# A nanobody against Pelobates thioredoxin-2

The target is thioredoxin-2 from Pelobates, or possibly one domain of it. The site is a mostly helical surface with adjoining loop residues.

Target sequence: MIEVYDDDELRDKVKQCAGKLCVITFNSVGCGACKQTTKLLEGLSEQMPDVTFIKVDVKKADEFVQKYKISGVPAFMFLIDGVIAECFQGGNTDYLRKTIERLYSQC

Starting nanobody: QVQLQESGGGLVQAGGSLRLSCAASGSISDDNLRTWYRQAPGKQREWVATMLDDGVTRYASSVEGRFTLSRDNAKNTVYLQMNSLKPEDTAVYYCNLYDDDGNYWGQGTQVTVSS

Folding the sequences together gives this model.
Amino acid sequence: MIEVYDDDELRDKVKQCAGKLCVITFNSVGCGACKQTTKLLEGLSEQMPDVTFIKVDVKKADEFVQKYKISGVPAFMFLIDGVIAECFQGGNTDYLRKTIERLYSQC
Amino acid sequence: QVQLQESGGGLVQAGGSLRLSCAASGSISDDNLRTWYRQAPGKQREWVATMLDDGVTRYASSVEGRFTLSRDNAKNTVYLQMNSLKPEDTAVYYCNLYDDDGNYWGQGTQVTVSS
């Protein structure tokens, strides 16, 4: 999983996702639900190396947070071919896994 | 607890075919991912192919068009059909099962492709 540290890095990695599924997770330090969802995404990234998984601290992605109205963590943004397909917030690992698998099968 | 057993490895001439099997036993979740990896001596483990729980398959670019992943749900077994084998396909092949409860690995099966 790729970790980025500001909006510029995040934007650059999103551009590299053209023709692919890209999954962005917005986390924060001390978020218990983020630990659980991050563990899932790390496992999936090994099973799906052709998917780009990006992790960013919500406090370091202010441009994206403001533009897409992210109000809590963990939050997830899913892009197909550089276009936003879905977003959601919350620590439901089963829903997260099923969303990723469904979007992966559509690519 | 899940146990995985690979079989079907061996020695084959370039251009030949092999079919690998990975039988899973134990407490297997319905929603599992089945993956093949390979590792040649002195190299990092390399992803080969993944099957989603709905049967959709994805392949590494180095094997796409030559390898086919399939399954038999009654036997909890996935198969990797390897055609048009090349010397660079020589490796130990590992199967993996990933589900909500864990990440499980087989012991590996050797595939050797002679020129």
């Amino acid at each position: 999983m790729i970790e980025v540290y500001d909006d510029d890095e995040l934007r650059d990695k999103v551009k590299q996702c053209a023709g692919k599924l890209c999954v962005i997770t917005f986390n924060s330090v001390g978020c218990g639900a983020c630990k659980q969802t991050t563990k899932l995404l790390e496992g999936l990234s090994e099973q799906m190396p052709d998917v780009t998984f990006i992790k960013v601290d919500v406090k370091k992605a202010d441009e994206f947070v403001q533009k897409y109205k992210i109000s809590g963590v963990p939050a997830f943004m899913f892009l197909i071919d550089g276009v936003i397909a879905e977003c959601f917030q919350g620590g439901n690992t089963d829903y997260l896994r099923k969303t990723i698998e469904r979007l992966y099968s559509q690519c | 607890q899940v146990q995985l057993q690979e079989s079907g490895g061996g020695l084959v001439q370039a251009g030949g075919s092999l079919r690998l099997s990975c039988a899973a036993s134990g407490s297997i979740s319905d929603d599992n991912l089945r993956t093949w990896y390979r590792q040649a001596p002195g190299k990092q483990r390399e992803w080969v192919a993944t099957m989603l729980d709905d049967g959709v398959t994805r392949y590494a670019s180095s094997v796409e068009g030559r390898f086919t992943l399939s399954r038999d749900n009654a036997k909890n077994t996935v198969y990797l059909q390897m055609n048009s084998l090349k010397p660079e396909d020589t490796a130990v092949y590992y199967c993996n099962l990933y589900d909500d409860d864990g990440n499980y690995w087989g012991q590996g099966t050797q595939v050797t492709v002679s020129s």

Numbering is sequential along each chain, not by an antibody scheme. All structures and binding effects here, however believable, are computed rather than measured. Each step substitutes nanobody residues in the running best and is compared with it.

## CDR contacts along the helices

Step 1. In CDR1, D31 lies near the target's like-charged D94, and L33 rests against target Q47. What do D31V and L33Q do together?

Prediction: The variant is less likely to bind, by the model, and has no reliable pose. Neither substitution can be blamed alone.

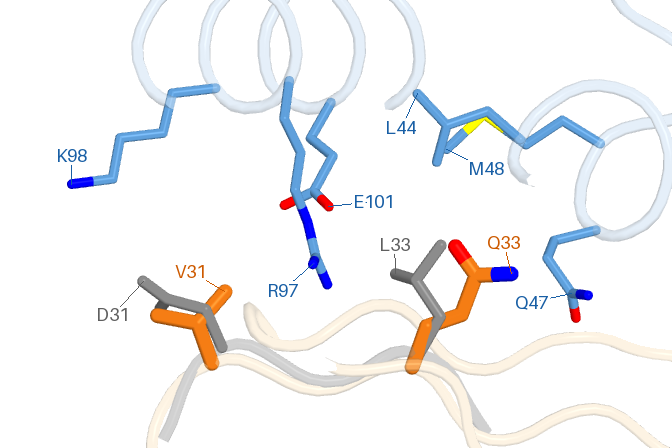
D31V and L33Q overlaid on the earlier pose near target Q47, R97 and E101, with old side chains gray, new ones orange and target residues blue. These views use one predicted model apiece and draw its polar contacts as dashes; a bond that most other predictions lack is treated as absent in the text.

Step 2. Y98 in CDR3 covers target L40, G43, L44 and Q47 and hydrogen-bonds to the L40 backbone. How does Y98S fare?

Prediction: It underperforms in silico, with no dependable placement. Serine is probably too small to cover this patch.

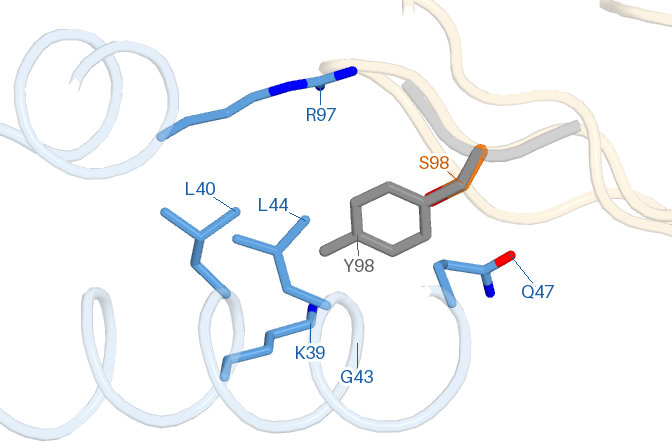
Y98S overlaid on the earlier pose beside target L40, G43, L44 and Q47.

Step 3. D53 in CDR2 sits near the target's acidic E101. D100 in CDR3 lies near target D94 and forms a salt bridge with target R97. What follows from D53T with D100N?

Prediction: The pair is predicted to bind better and becomes the running best. T53 hydrogen-bonds to E101 through side chain and backbone, while N100 only grazes R97. Relieving repulsion may outweigh the lost salt bridge, though the two contributions cannot be separated.

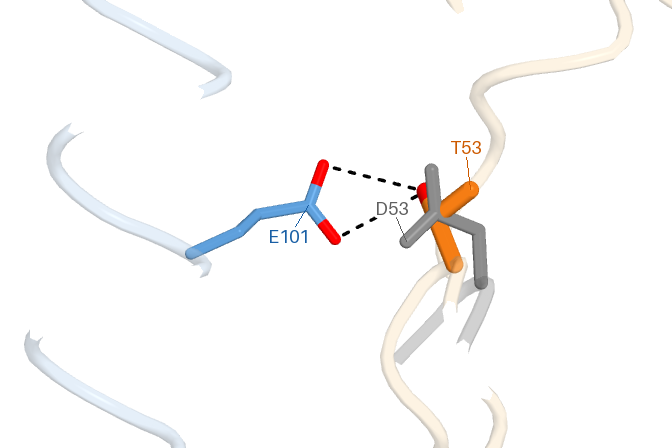
D53T beside target E101.

Step 4. Y98 now lies against target G43, L44, Q47 and R97. What does Y98W do?

Prediction: The modelled interaction gets much weaker, and no trustworthy pose emerges. The larger ring may not fit the interface as currently arranged.

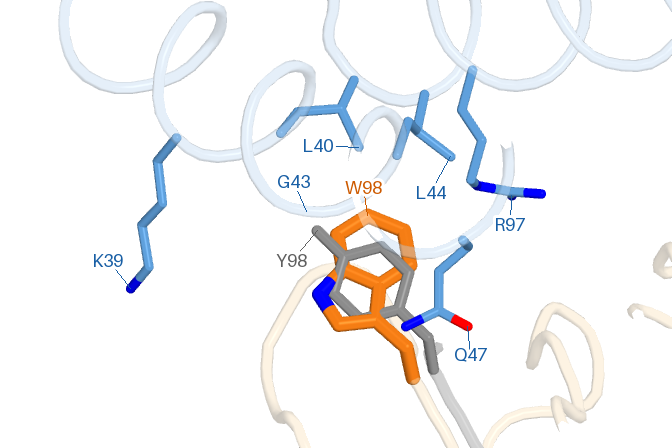
Y98W near target G43, L44, Q47 and R97.

## CDR2 and its surroundings

Step 5. V56 in CDR2 touches target S105. What is the effect of V56L?

Prediction: It comes out behind in the prediction. Leucine still touches S105, but the nanobody's L52 and R58 lose their contacts with that serine, suggesting that the extra bulk displaces neighbours.

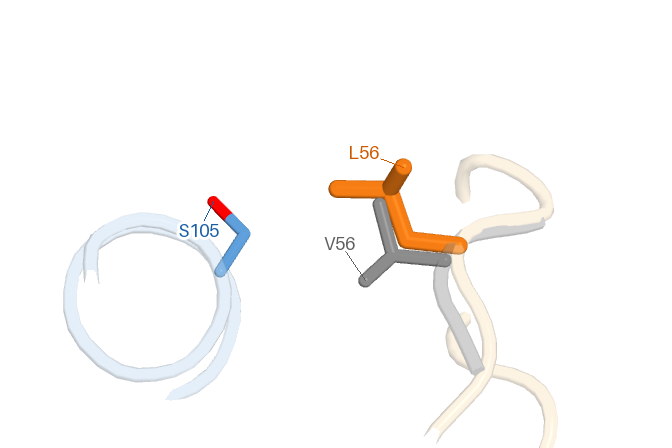
V56L beside target S105.

Step 6. T53 hydrogen-bonds to target E101. How does T53V compare?

Prediction: It is predicted to bind far worse and lacks a credible pose. Valine has threonine's shape without its hydroxyl, so that hydrogen-bond donor probably matters.

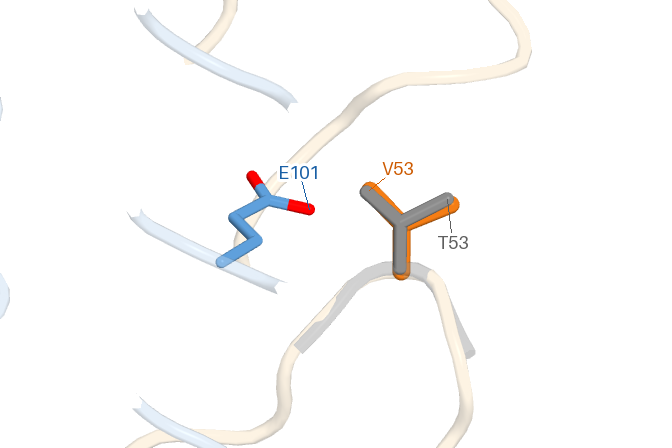
T53V beside target E101.

Step 7. L33 contacts target Q47 and E101, while D54 in CDR2 just brushes target S105. What happens with L33N and D54S?

Prediction: The pair falls far behind in the prediction, with no reliable pose. Losing leucine's nonpolar surface could contribute, but neither change is tested alone.

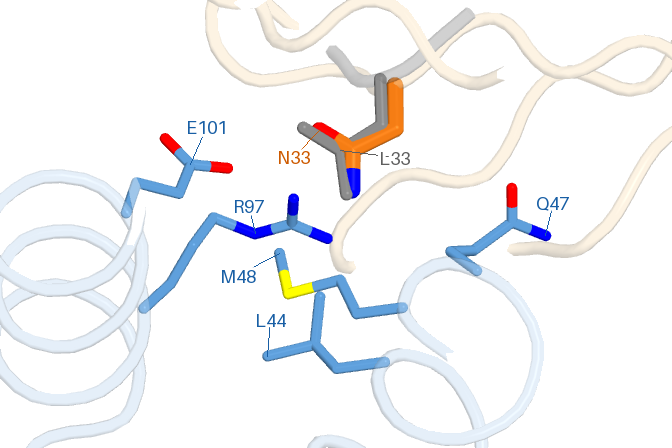
L33N near target L44, Q47, M48 and E101.

Step 8. R58 in CDR2 lies against target Y104 and S105 and hydrogen-bonds to their backbones and that of C107. What does R58K change?

Prediction: The modelled interaction gets much stronger, and K58 is carried forward. Lysine keeps the Y104 contacts and the C107 bond but leaves S105. Its smaller tip may suit the helix end, although the contacts do not explain so large a gain.

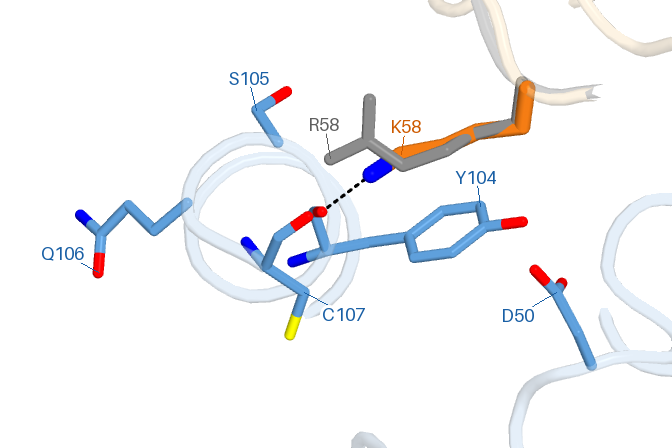
R58K near target Y104, S105 and C107.

## The surface around target L44 and Q47

Step 9. Y98 covers target L40, G43, L44 and Q47, with hydrogen bonds to L40 and R97. How does Y98P perform?

Prediction: It is far less likely to bind, by the model, which cannot place it with confidence. Proline removes the aromatic ring and the backbone NH, and may distort CDR3.

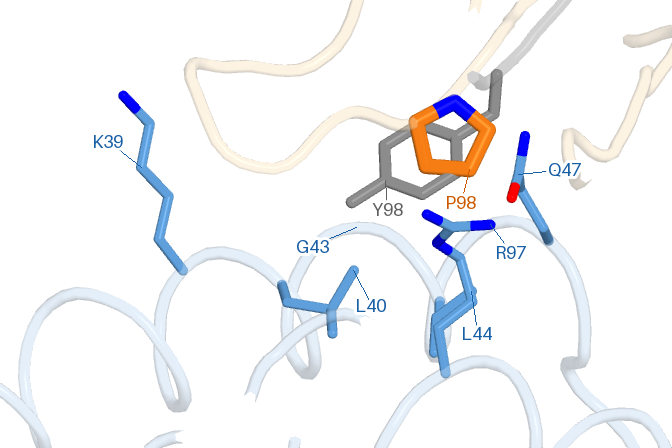
Y98P near target L40, G43, L44, Q47 and R97.

Step 10. Y98 has those same contacts, and V56 touches target S105. What comes of V56G with Y98H?

Prediction: This variant underperforms badly in silico and has no dependable pose. Both side chains shrink, plausibly costing contact surface, but either could be responsible.

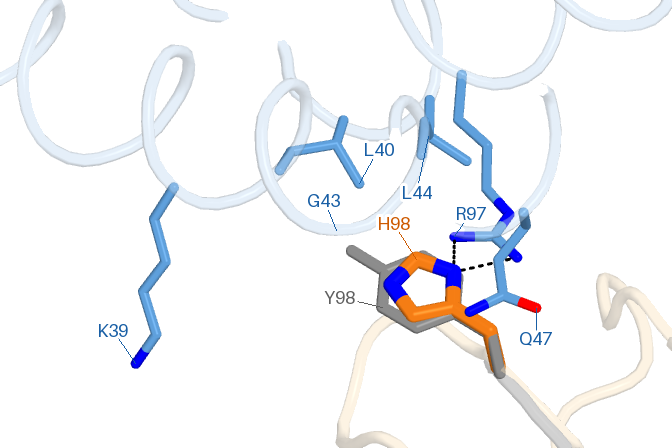
Y98H near target L40, G43, L44 and Q47.

Step 11. L33 now touches only target Q47. What does L33Y do?

Prediction: It outperforms the running best in silico and replaces it. Tyrosine reaches target L44, Q47, M48, R97 and E101 and hydrogen-bonds to E101, apparently bridging the two helices. The nanobody's D31 gains a salt bridge with R97, while its Y98 loses the L40 bond and L44 contact.

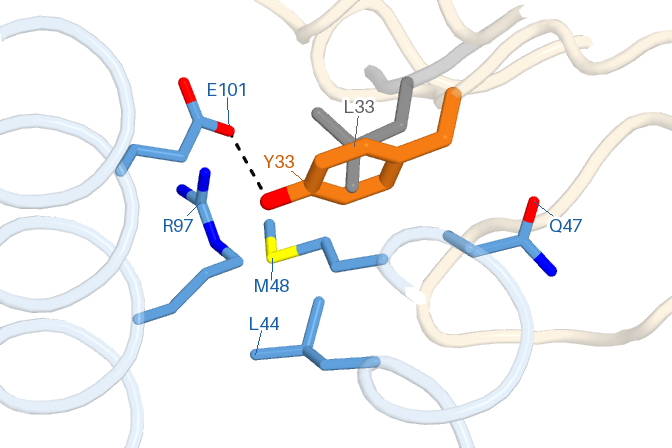
L33Y among target L44, Q47, M48, R97 and E101.

Step 12. T50 in CDR2 rests on target Q47 and hydrogen-bonds to its backbone. How does T50N compare?

Prediction: It is predicted to bind much worse. The hydrogen bond survives but the packing does not, so threonine's compact, branched shape probably matters.

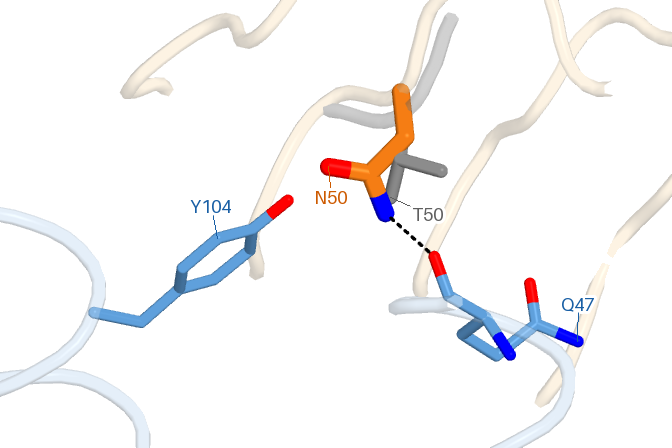
T50N near target Q47 and Y104.

## Acidic residues and neighbouring contacts

Step 13. N103 in CDR3 hydrogen-bonds to target E46. What follows from N103K?

Prediction: The modelled interaction is about the same, and N103 stays. Lysine lies against E46 and forms a salt bridge, which may be worth little more than the hydrogen bond if exposed to water.

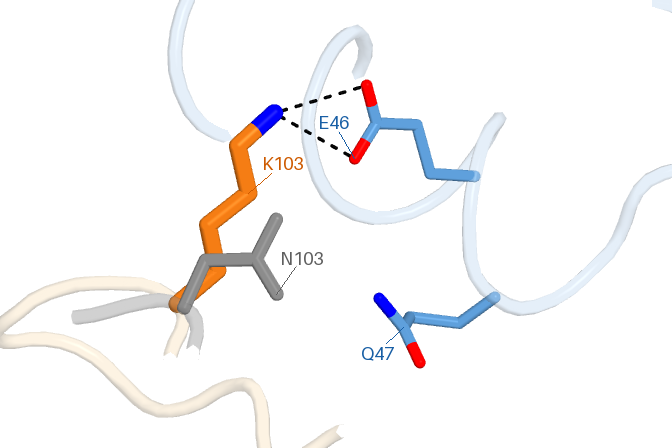
N103K near target E46 and Q47.

Step 14. L52 in CDR2 sits against target Y104. What is the effect of L52H?

Prediction: It comes out far behind in the prediction. Histidine contacts target M48, E101 and Y104 and hydrogen-bonds to E101, but the nanobody's T53 loses its side-chain bond to E101, and its W47 leaves target D50. The new contacts seem to displace more useful ones.

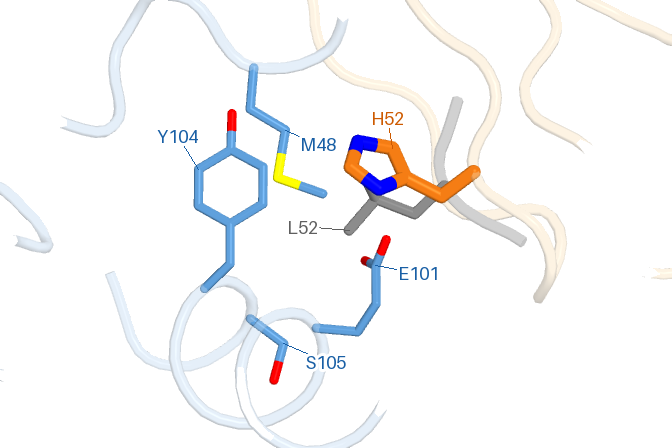
L52H near target M48, E101 and Y104.

Step 15. Y98 now touches only target G43 and Q47. How does Y98W fare in this setting?

Prediction: It is more likely to bind, by the model, and is kept. Tryptophan also reaches target L44, while the nanobody's N100 gains contacts with target K39 and L40. Since step 4, R58K and L33Y have been added; the nearby Y33 may have shifted CDR3 enough to accommodate the larger ring.

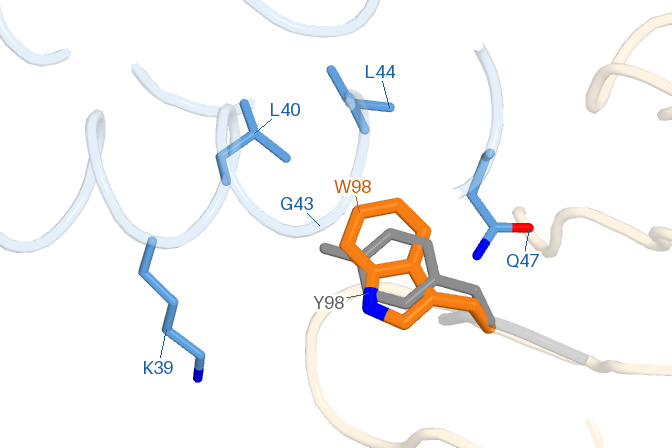
Y98W near target K39, L40, G43, L44 and Q47.

Step 16. Y33 contacts target L44, Q47, M48, R97 and E101, hydrogen-bonding to E101. What does Y33K do?

Prediction: The modelled interaction gets far weaker, leaving no reliable pose. Lysine could pair with E101, but it lacks the broad ring and may be repelled by R97.

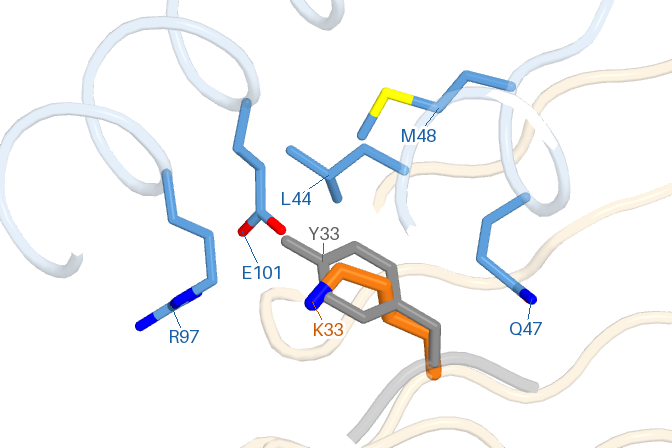
Y33K overlaid on the earlier pose among target L44, Q47, M48, R97 and E101.

## What the target wants

The best design overall comes from step 15 and carries L33Y, D53T, R58K, Y98W and D100N. It has a confidently modelled interface and is predicted to bind far better than the start.

Final nanobody: QVQLQESGGGLVQAGGSLRLSCAASGSISDDNYRTWYRQAPGKQREWVATMLTDGVTKYASSVEGRFTLSRDNAKNTVYLQMNSLKPEDTAVYYCNLWDNDGNYWGQGTQVTVSS

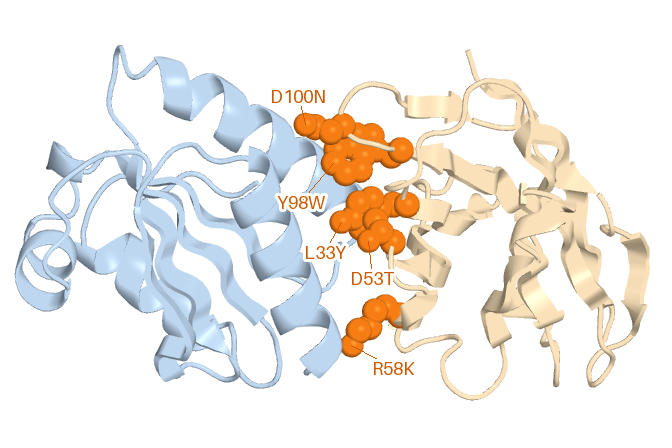
The whole final complex, with the target pale blue, the nanobody pale orange and side chains that differ from the start as orange spheres.

The predictions favor large aromatics at nanobody positions 33 and 98: tyrosine spanning target L44, M48 and E101, and a ring over G43 and Q47, with tryptophan helping only once Y33 and K58 are present. In CDR2 they favor T50 against target Q47, a hydroxyl at 53 for target E101, nonpolar L52 and compact V56 beside target Y104 and S105, and lysine at 58. The nanobody's T35, Y37, W47 and N96 support the interface around target E46 to D50, though none is varied.

The predictions argue against lysine at 33, serine or proline at 98, asparagine at 50, leucine at 56, and changes that cost T53 its hydrogen bond to target E101.